Reshaping a minibinder against a Rhodoplanes heme-binding protein

The starting design is a 67-residue minibinder that rests its strands and nearby loops against the target, a heme-binding protein from Rhodoplanes sp. Z2-YC6860. Nothing here is measured in the laboratory: all structures and binding effects are computed predictions.

Target sequence: MKDCIMRSSSTAAAYLIATVALLQPAHAEPPQGVVMVRDLSLQLAKQIAQAALDHCRAQNFKVGVSVVDRGAHVLISIRDDGTAHHVIELAERKAYTARIFRQTTGQFVDRIISNPRSQGLKDTKGVLASLGGVPIKVGDDTIGSVGVSGAPGGQNDEDCAAAGVAKVADQLK

Starting binder sequence: DDDDIYLLRVLGGKGRFAFDKKGRVYELTDEEAKEIYKDFDPKDDRIYSVYLRRDKNGRFVKVRTKN

A model of the two together, with the target as the first chain:
């Protein structure tokens, strides 16, 4: 009879281990009043911005870089020494464009050229149909974007933006 | 997969970043870049659209080029 009680104590210990395992997060569907989304951290935004700037500098290009979060809010903007003031505005608009359309601004430009009925998309407030914007993705989820302006030709801007994202690709989880 | 086409935009035989249809970025290795750019003139200032696939080993290979 007491052996059953002692086994109950051992079962209680095993039950506590199993209870801890069952208390692991995220098994049940939460109420629909709140959604959880991935968002870009300032820590990664700083790394992306610096890597984009460094890529352009390695080619002797002086640029402005802007990184935005999921909501297209600027997390960081940086401008190389001696660049014109307007490069930050252009970089921000390229980042915004890549964020809201979830594609590079080069892909966006190609889309509106190849599909003339989409021309009105470039009239969206804050949009700039110019190369240099790259989305930041976790799988199919766009969590932010980076824009670059100031290099000769928009392709160079977009390459620098792409280099920024590529630098942190292993941390986009 | 048939939808695994990547776009590489090239200026002057430079470019290391290919994009899929969703805008995700992939960096070319040095070996991939050397092979893709072997026929490019670095003094050519036109922008080319280079379409890439992955081969059986997962390496980027050129399918076609458009300027």
């Amino acid at each position: 009879m007491k052996d059953c009680i002692m086994r109950s104590s051992s079962t209680a210990a095993a039950y506590l281990i199993a209870t801890v395992a069952l208390l692991q997060p995220a098994h049940a569907e939460p109420p629909q009043g709140v959604v959880m989304v991935r968002d870009l951290s300032l820590q990664l935004a700083k790394q992306i911005a610096q890597a984009a700037l460094d890529h352009c500098r390695a080619q002797n290009f002086k640029v402005g870089v802007s990184v935005v979060d999921r909501g297209a809010h600027v997390l960081i903007s940086i401008r190389d020494d001696g660049t014109a003031h307007h490069v930050i505005e252009l970089a921000e608009r390229k980042a915004y464009t890549a964020r809201i359309f979830r594609q590079t601004t080069g892909q966006f430009v190609d889309r509106i050229i190849s599909n003339p009925r989409s021309q009105g998309l470039k009239d969206t407030k804050g949009v700039l149909a110019s190369l240099g914007g790259v989305p930041i993705k976790v799988g199919d989820d766009t969590i932010g974007s980076v824009g670059v302006s100031g290099a000769p030709g928009g392709q160079n801007d977009e390459d620098c933006a792409a280099a920024g994202v590529a630098k942190v690709a292993d941390q986009l989880k | 997969d048939d939808d695994d086409i990547y776009l590489l935009r090239v200026l002057g035989g430079k470019g290391r970043f290919a994009f899929d249809k969703k805008g995700r970025v992939y960096e070319l290795t040095d070996e991939e870049a050397k092979e893709i750019y072997k026929d490019f003139d670095p003094k050519d200032d036109r922008i080319y659209s280079v379409y890439l696939r992955r081969d059986k080993n997962g390496r980027f290979v050129k399918v076609r080029t458009k300027n």

Three binder residues form a hydrophobic center: F17 lies against target H55, A162, A163 and A166, F19 against target T104, V134 and A162, and V25 against target V165. Around them, binder R9 forms a salt bridge with target D110, while binder K22 and R24 both pair with target D140. Backbone hydrogen bonds link binder D20 to target Q107 and binder K22 to target K137. Every substitution below is in the binder.

1. Problem: What do F17Y and D20Y in strand 2 do together with G23M in strand 3? Solution: They bring a large predicted loss. With no reliable pose, F17's hydrophobic contacts and D20's hydrogen bond are no longer assured. A tyrosine hydroxyl may suit the target's alanines poorly, or methionine may crowd target T104, Q107 and P135, which glycine only brushes. The starting design stays.

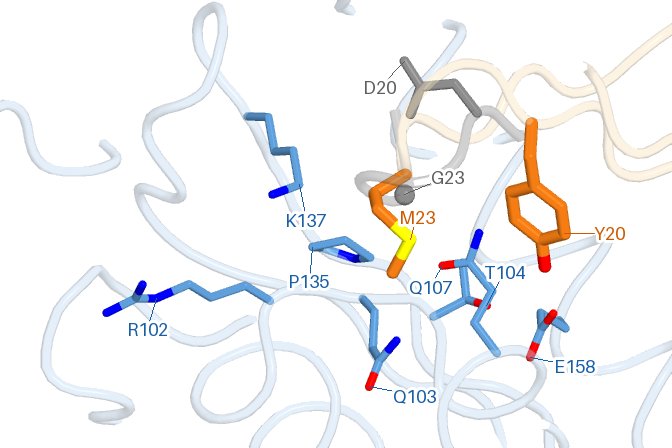
G23M and D20Y are laid onto the earlier pose, with old side chains gray, new ones orange, and target residues such as T104, Q107 and P135 blue. The close-ups each come from a single predicted structure, whose polar contacts are dashed; the description keeps to bonds found in a majority of the models.

2. Problem: How does the binder fare with R9Q, F17D and K22T? Solution: The modelled interaction gets much weaker, and the binder cannot be placed with confidence. Glutamine and threonine lack the charges that pair with target D110 and D140, while aspartate offers a charge to a largely nonpolar patch. Any of these could contribute, and none is kept.

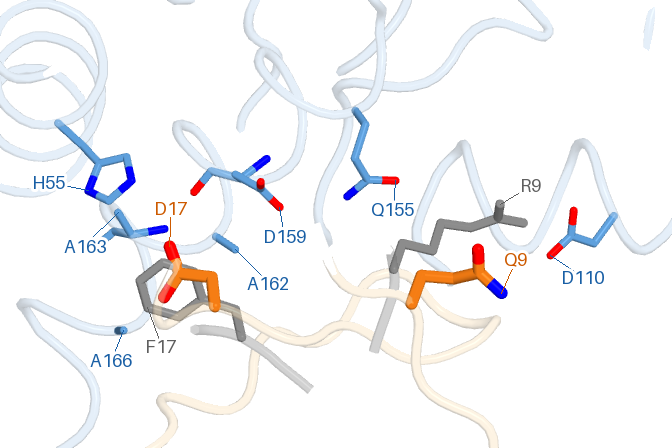
F17D and R9Q are overlaid on the earlier pose near target H55, D110, A162 and A166.

3. Problem: What follows from R9D in strand 1 and L11F in the adjoining loop? Solution: The predicted loss is large, leaving no dependable pose. Binder R9 pairs with target D110, so an aspartate there probably turns attraction into repulsion. Binder L11 only grazes target N156, and the effect of a ring in its place cannot be separated. Both are dropped.

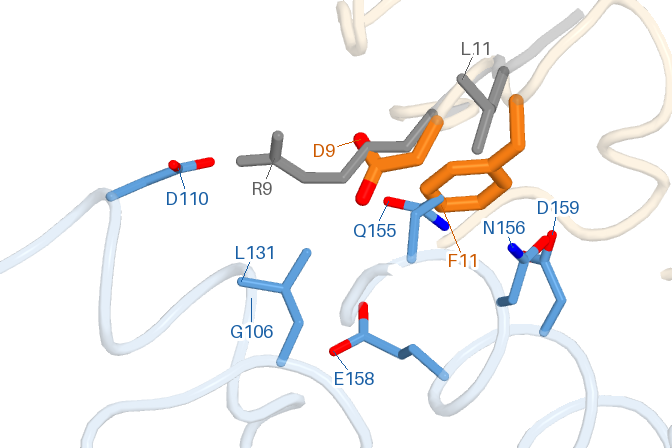
R9D and L11F are superimposed on the earlier pose beside target D110, Q155 and N156.

4. Problem: What is the effect of L7N in strand 1 with V25I in strand 3? Solution: The modelled interaction gets weaker. Binder I25 reaches target A162 as well as V165, but N7 loses leucine's faint touch on target D110. Nearby contacts shift: binder L11 takes over from R9 against target Q155, binder F17 trades target A166 for D159, and binder F19 leaves target A162. That rearrangement may outweigh the added contact, and the starting design remains the best so far.

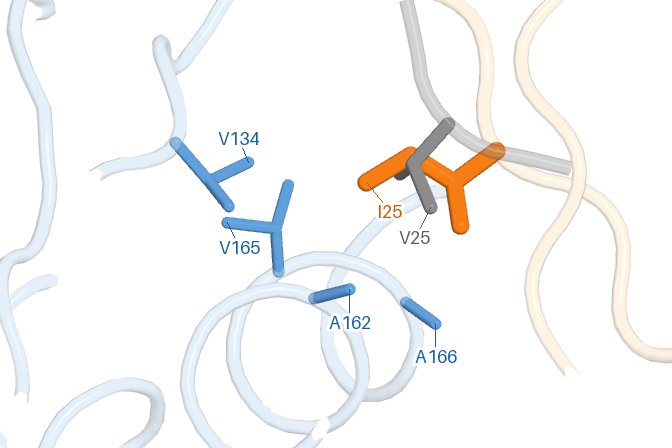
V25I is shown with target V134, A162, V165 and A166.

5. Problem: How do two neighboring tyrosines, G23Y and R24Y, affect the design? Solution: A large predicted loss results, with no settled pose. Tyrosine cannot reproduce the salt bridge from binder R24 to target D140, and a ring replacing G23 may not fit beside target T104 and P135. Neither is carried forward.

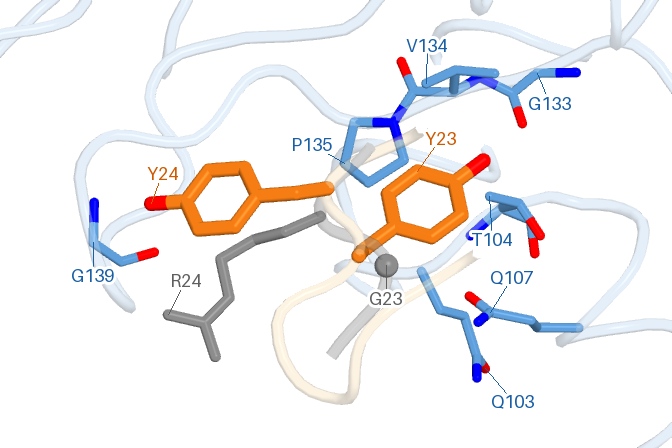
G23Y and R24Y are laid onto the earlier pose near target T104, Q107, P135 and G139.

6. Problem: What happens with K22Q in a loop and R24E in strand 3? Solution: The pair gives a predicted loss and is set aside. Both original residues contact target K137 and form salt bridges with target D140, whereas the variant's placement is uncertain. A plausible cause is that glutamate faces a like charge at target D140, with neither positive partner remaining.

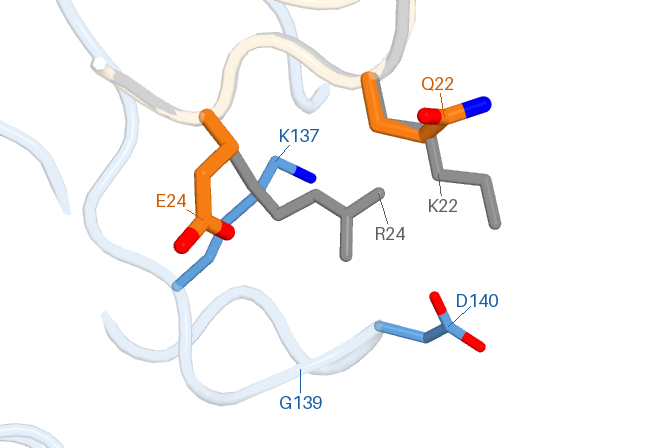
K22Q and R24E appear with target K137, G139 and D140.

7. Problem: What comes of combining L11I, G23S and V25M? Solution: The modelled interaction gets stronger. Binder I11 sits against target Q155 and N156, where leucine makes only a glancing contact. Binder S23 meets target Q103 and hydrogen-bonds to Q107, suggesting that a small polar side chain fits this spot. The longer, flexible M25 covers target A162 and A166 in addition to V165. Some packing is lost, between binder F19, K22 and R24 and target A162, D140 and K137 respectively. All three substitutions enter the best design so far, though none can be credited alone.

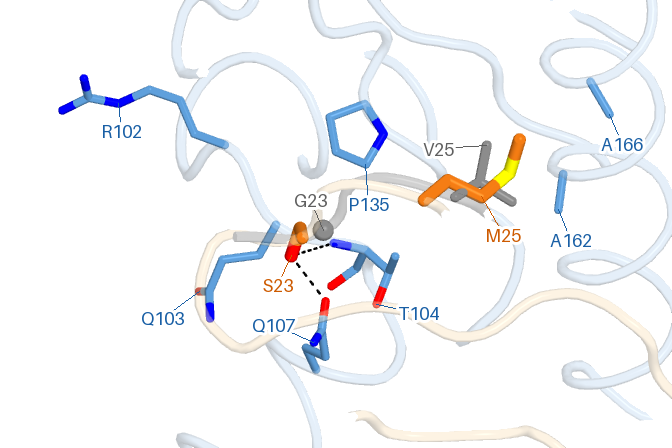
G23S and V25M are shown among target Q103, T104, Q107, A162 and A166.

8. Problem: How does this design respond to G15M in a loop and F19L in strand 2? Solution: It suffers a large predicted loss, and no trustworthy pose emerges. Leucine may fill the space against target T104 and V134 less well than the flat ring of F19. Binder G15 hardly reaches target D159, but glycine may permit a loop shape that methionine resists. Both are discarded.

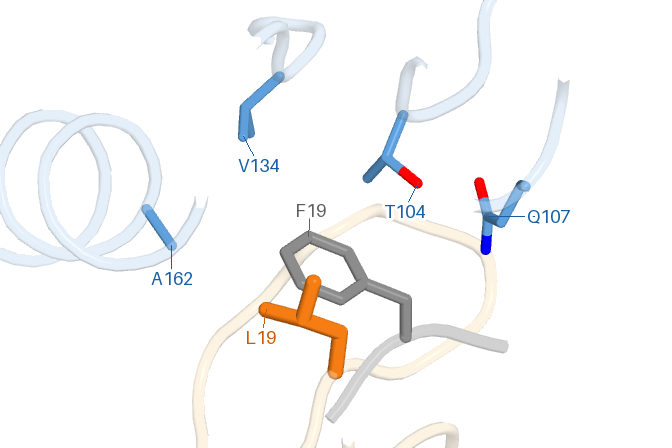
F19L is shown beside target T104, Q107, V134 and A162.

9. Problem: What do K43D in a loop and Y48K in strand 4 change? Solution: They yield a predicted gain and join the best design so far. Neither position holds a lasting contact with the target before or after, so the contacts do not explain the result. An effect on the binder's own shape or charge distribution is possible.

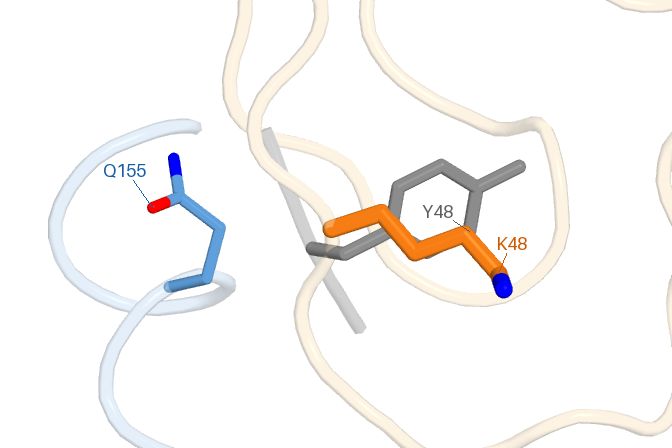
Y48K is shown with target Q155.

10. Problem: Where do K22Y in a loop and Y37N in helix 1 lead? Solution: To a stronger modelled interaction, so both are carried forward. Binder Y22 keeps the backbone hydrogen bond to target K137 but gives up the salt bridge with target D140, which binder R24 still engages. Position 37 has no steady target contact either way. Binder S23 also gains a hydrogen bond to the backbone of target T104. The charge at position 22 therefore seems dispensable, although either substitution could be behind the gain.

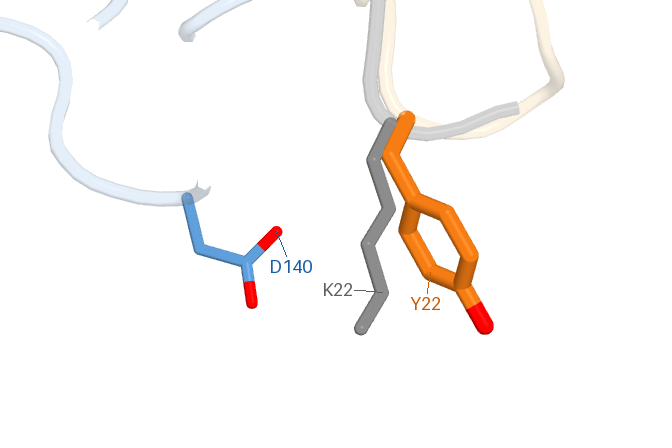
K22Y is shown near target D140.

11. Problem: What is the result of R9F in strand 1 with I47V in a loop? Solution: The modelled interaction becomes far weaker, with no reliable placement. In the best design so far, binder R9 pairs with target D110, hydrogen-bonds to the backbone of target G106 and lies along G106 and Q155. Phenylalanine can make neither polar link, and valine may fall short of target Q155, which binder I47 touches. The pair is rejected.

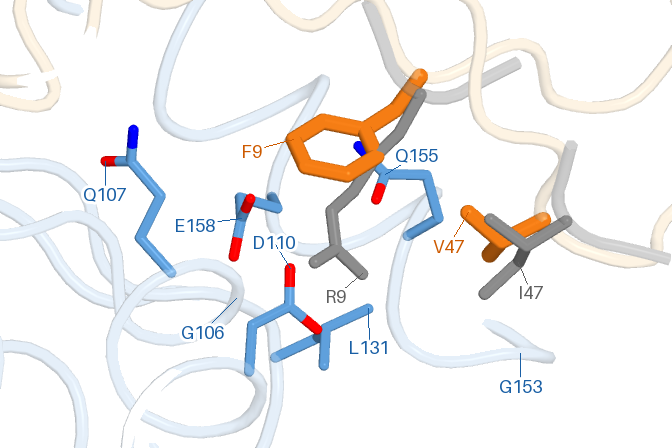
R9F and I47V are overlaid on the earlier pose near target G106, D110 and Q155.

12. Problem: How do F17L, F19W and R24V work together? Solution: They cause a large predicted loss, and the binder sits differently. Position 17 leaves target A162, A163 and A166 for I113. Position 19 leaves target T104 and V134 for V109 and S130, with a hydrogen bond to the backbone of target A129. Binder V24 has no lasting contact to replace the salt bridge. Resizing both central rings probably spoils the original fit, even though the replacements are hydrophobic. None is retained.

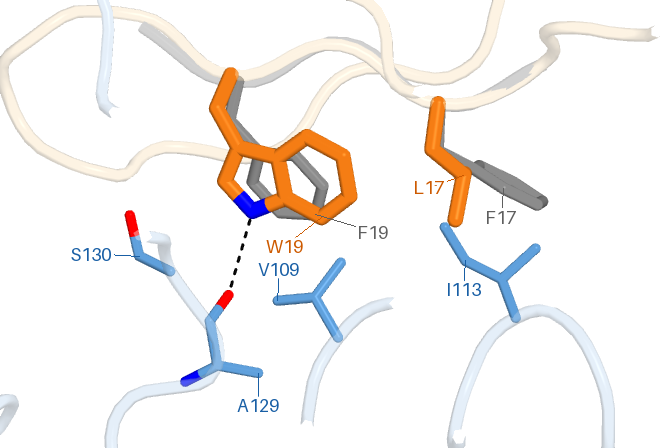
F19W and F17L are shown with the old binder laid onto the new pose, near target V109, I113, A129 and S130.

13. Problem: What happens when F19N, K21N and S23D are introduced? Solution: The predicted loss is large, and the pose becomes uncertain. Asparagine offers target V134 much less nonpolar surface than F19 does. Aspartate lacks serine's hydroxyl donor, which may disrupt the hydrogen bonds to target T104 and Q107. Binder K21 only skims target Q107, so its part is unclear. The best design so far stands.

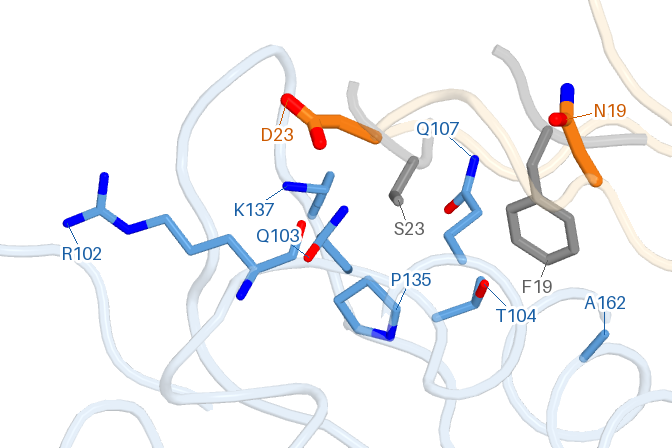
S23D and F19N are superimposed on the earlier pose among target Q103, T104, Q107 and P135.

14. Problem: What do I11Q, D20E and E27G do to the design? Solution: The modelled interaction weakens greatly, with no convincing pose. Glutamine may match target Q155 and N156 less well than compact, nonpolar isoleucine. Glutamate could in principle keep D20's backbone hydrogen bond to target Q107, and binder E27 scarcely meets target A166, so the contacts say little about those two changes. All three are dropped.

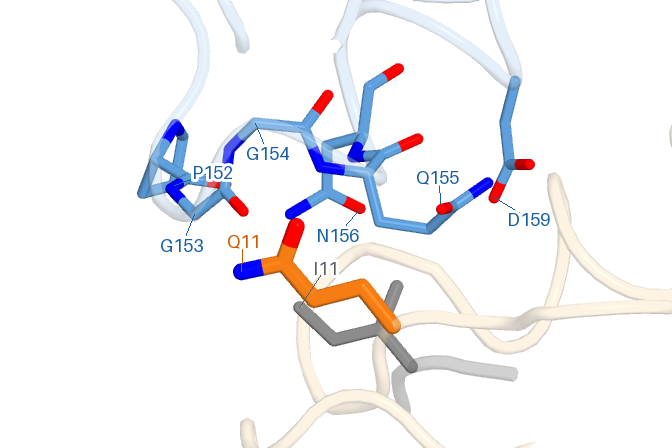
I11Q is laid onto the earlier pose beside target Q155, N156 and D159.

15. Problem: How does the design fare with I11R and D20L? Solution: It takes a large predicted loss, and its new contacts cannot be assigned reliably. A long, charged arginine may disturb the fit of binder I11 against target Q155 and N156. Aspartate often stabilizes turns, so leucine might distort the binder backbone that bonds to target Q107. Neither is kept.

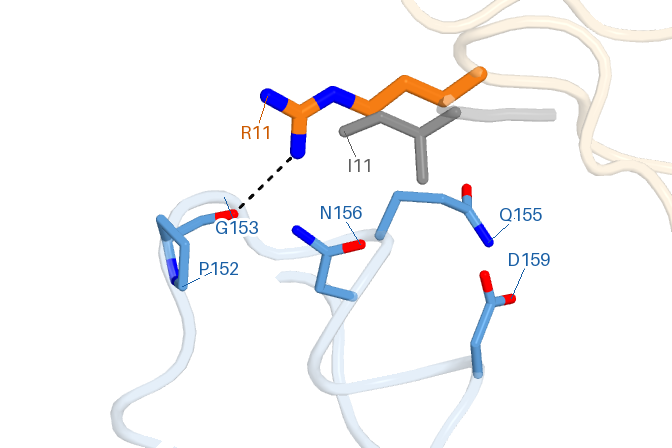
I11R is shown with target P152, G153, Q155, N156 and D159.

16. Problem: What follows from R9K, I11E and R24E? Solution: The modelled interaction gets much weaker, and no pose is well supported. Lysine keeps the charge of R9 but lacks the branched head that may let it engage target G106 and D110 together. Binder E24 would probably repel target D140, and E11 replaces a nonpolar contact with an acid near target D159. The set is not adopted.

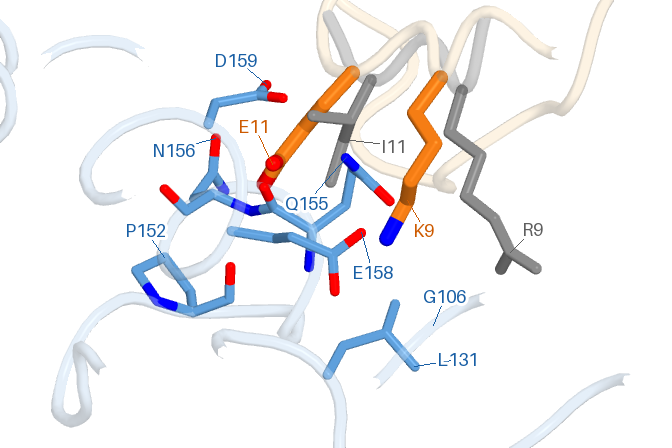
R9K and I11E are overlaid on the earlier pose near target G106, Q155, N156 and D159.

The best design overall comes from step 10 and carries L11I, K22Y, G23S, V25M, Y37N, K43D and Y48K. It shows a large predicted gain over the start, with a confidently modelled interface.

Final binder sequence: DDDDIYLLRVIGGKGRFAFDKYSRMYELTDEEAKEINKDFDPDDDRIKSVYLRRDKNGRFVKVRTKN

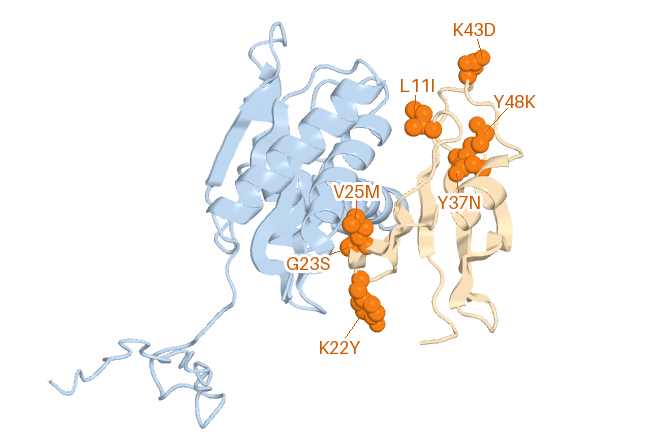
The final complex has the target in pale blue, the binder in pale orange, and side chains that differ from the start as orange spheres.

For this target, the predictions favor a hydrophobic center of well-matched shapes: binder F17 on target A162, A163 and A166, binder F19 on target T104 and V134, and a flexible M25 across target A162, V165 and A166. Nonpolar I11 and I47 extend that surface to target Q155.

Around the center, they favor arginine at binder positions 9 and 24, facing target D110 and D140, and a small hydrogen-bonding serine at 23, beside target T104 and Q107. Binder positions 20 and 22 contribute backbone hydrogen bonds to target Q107 and K137, with aspartate retained at 20 and tyrosine accepted at 22.

The predictions disfavor variants that replace either arginine or either central phenylalanine, put bulk or negative charge at 23, or make 11 polar or charged. Because every step combines substitutions, each of these single-position preferences remains an inference.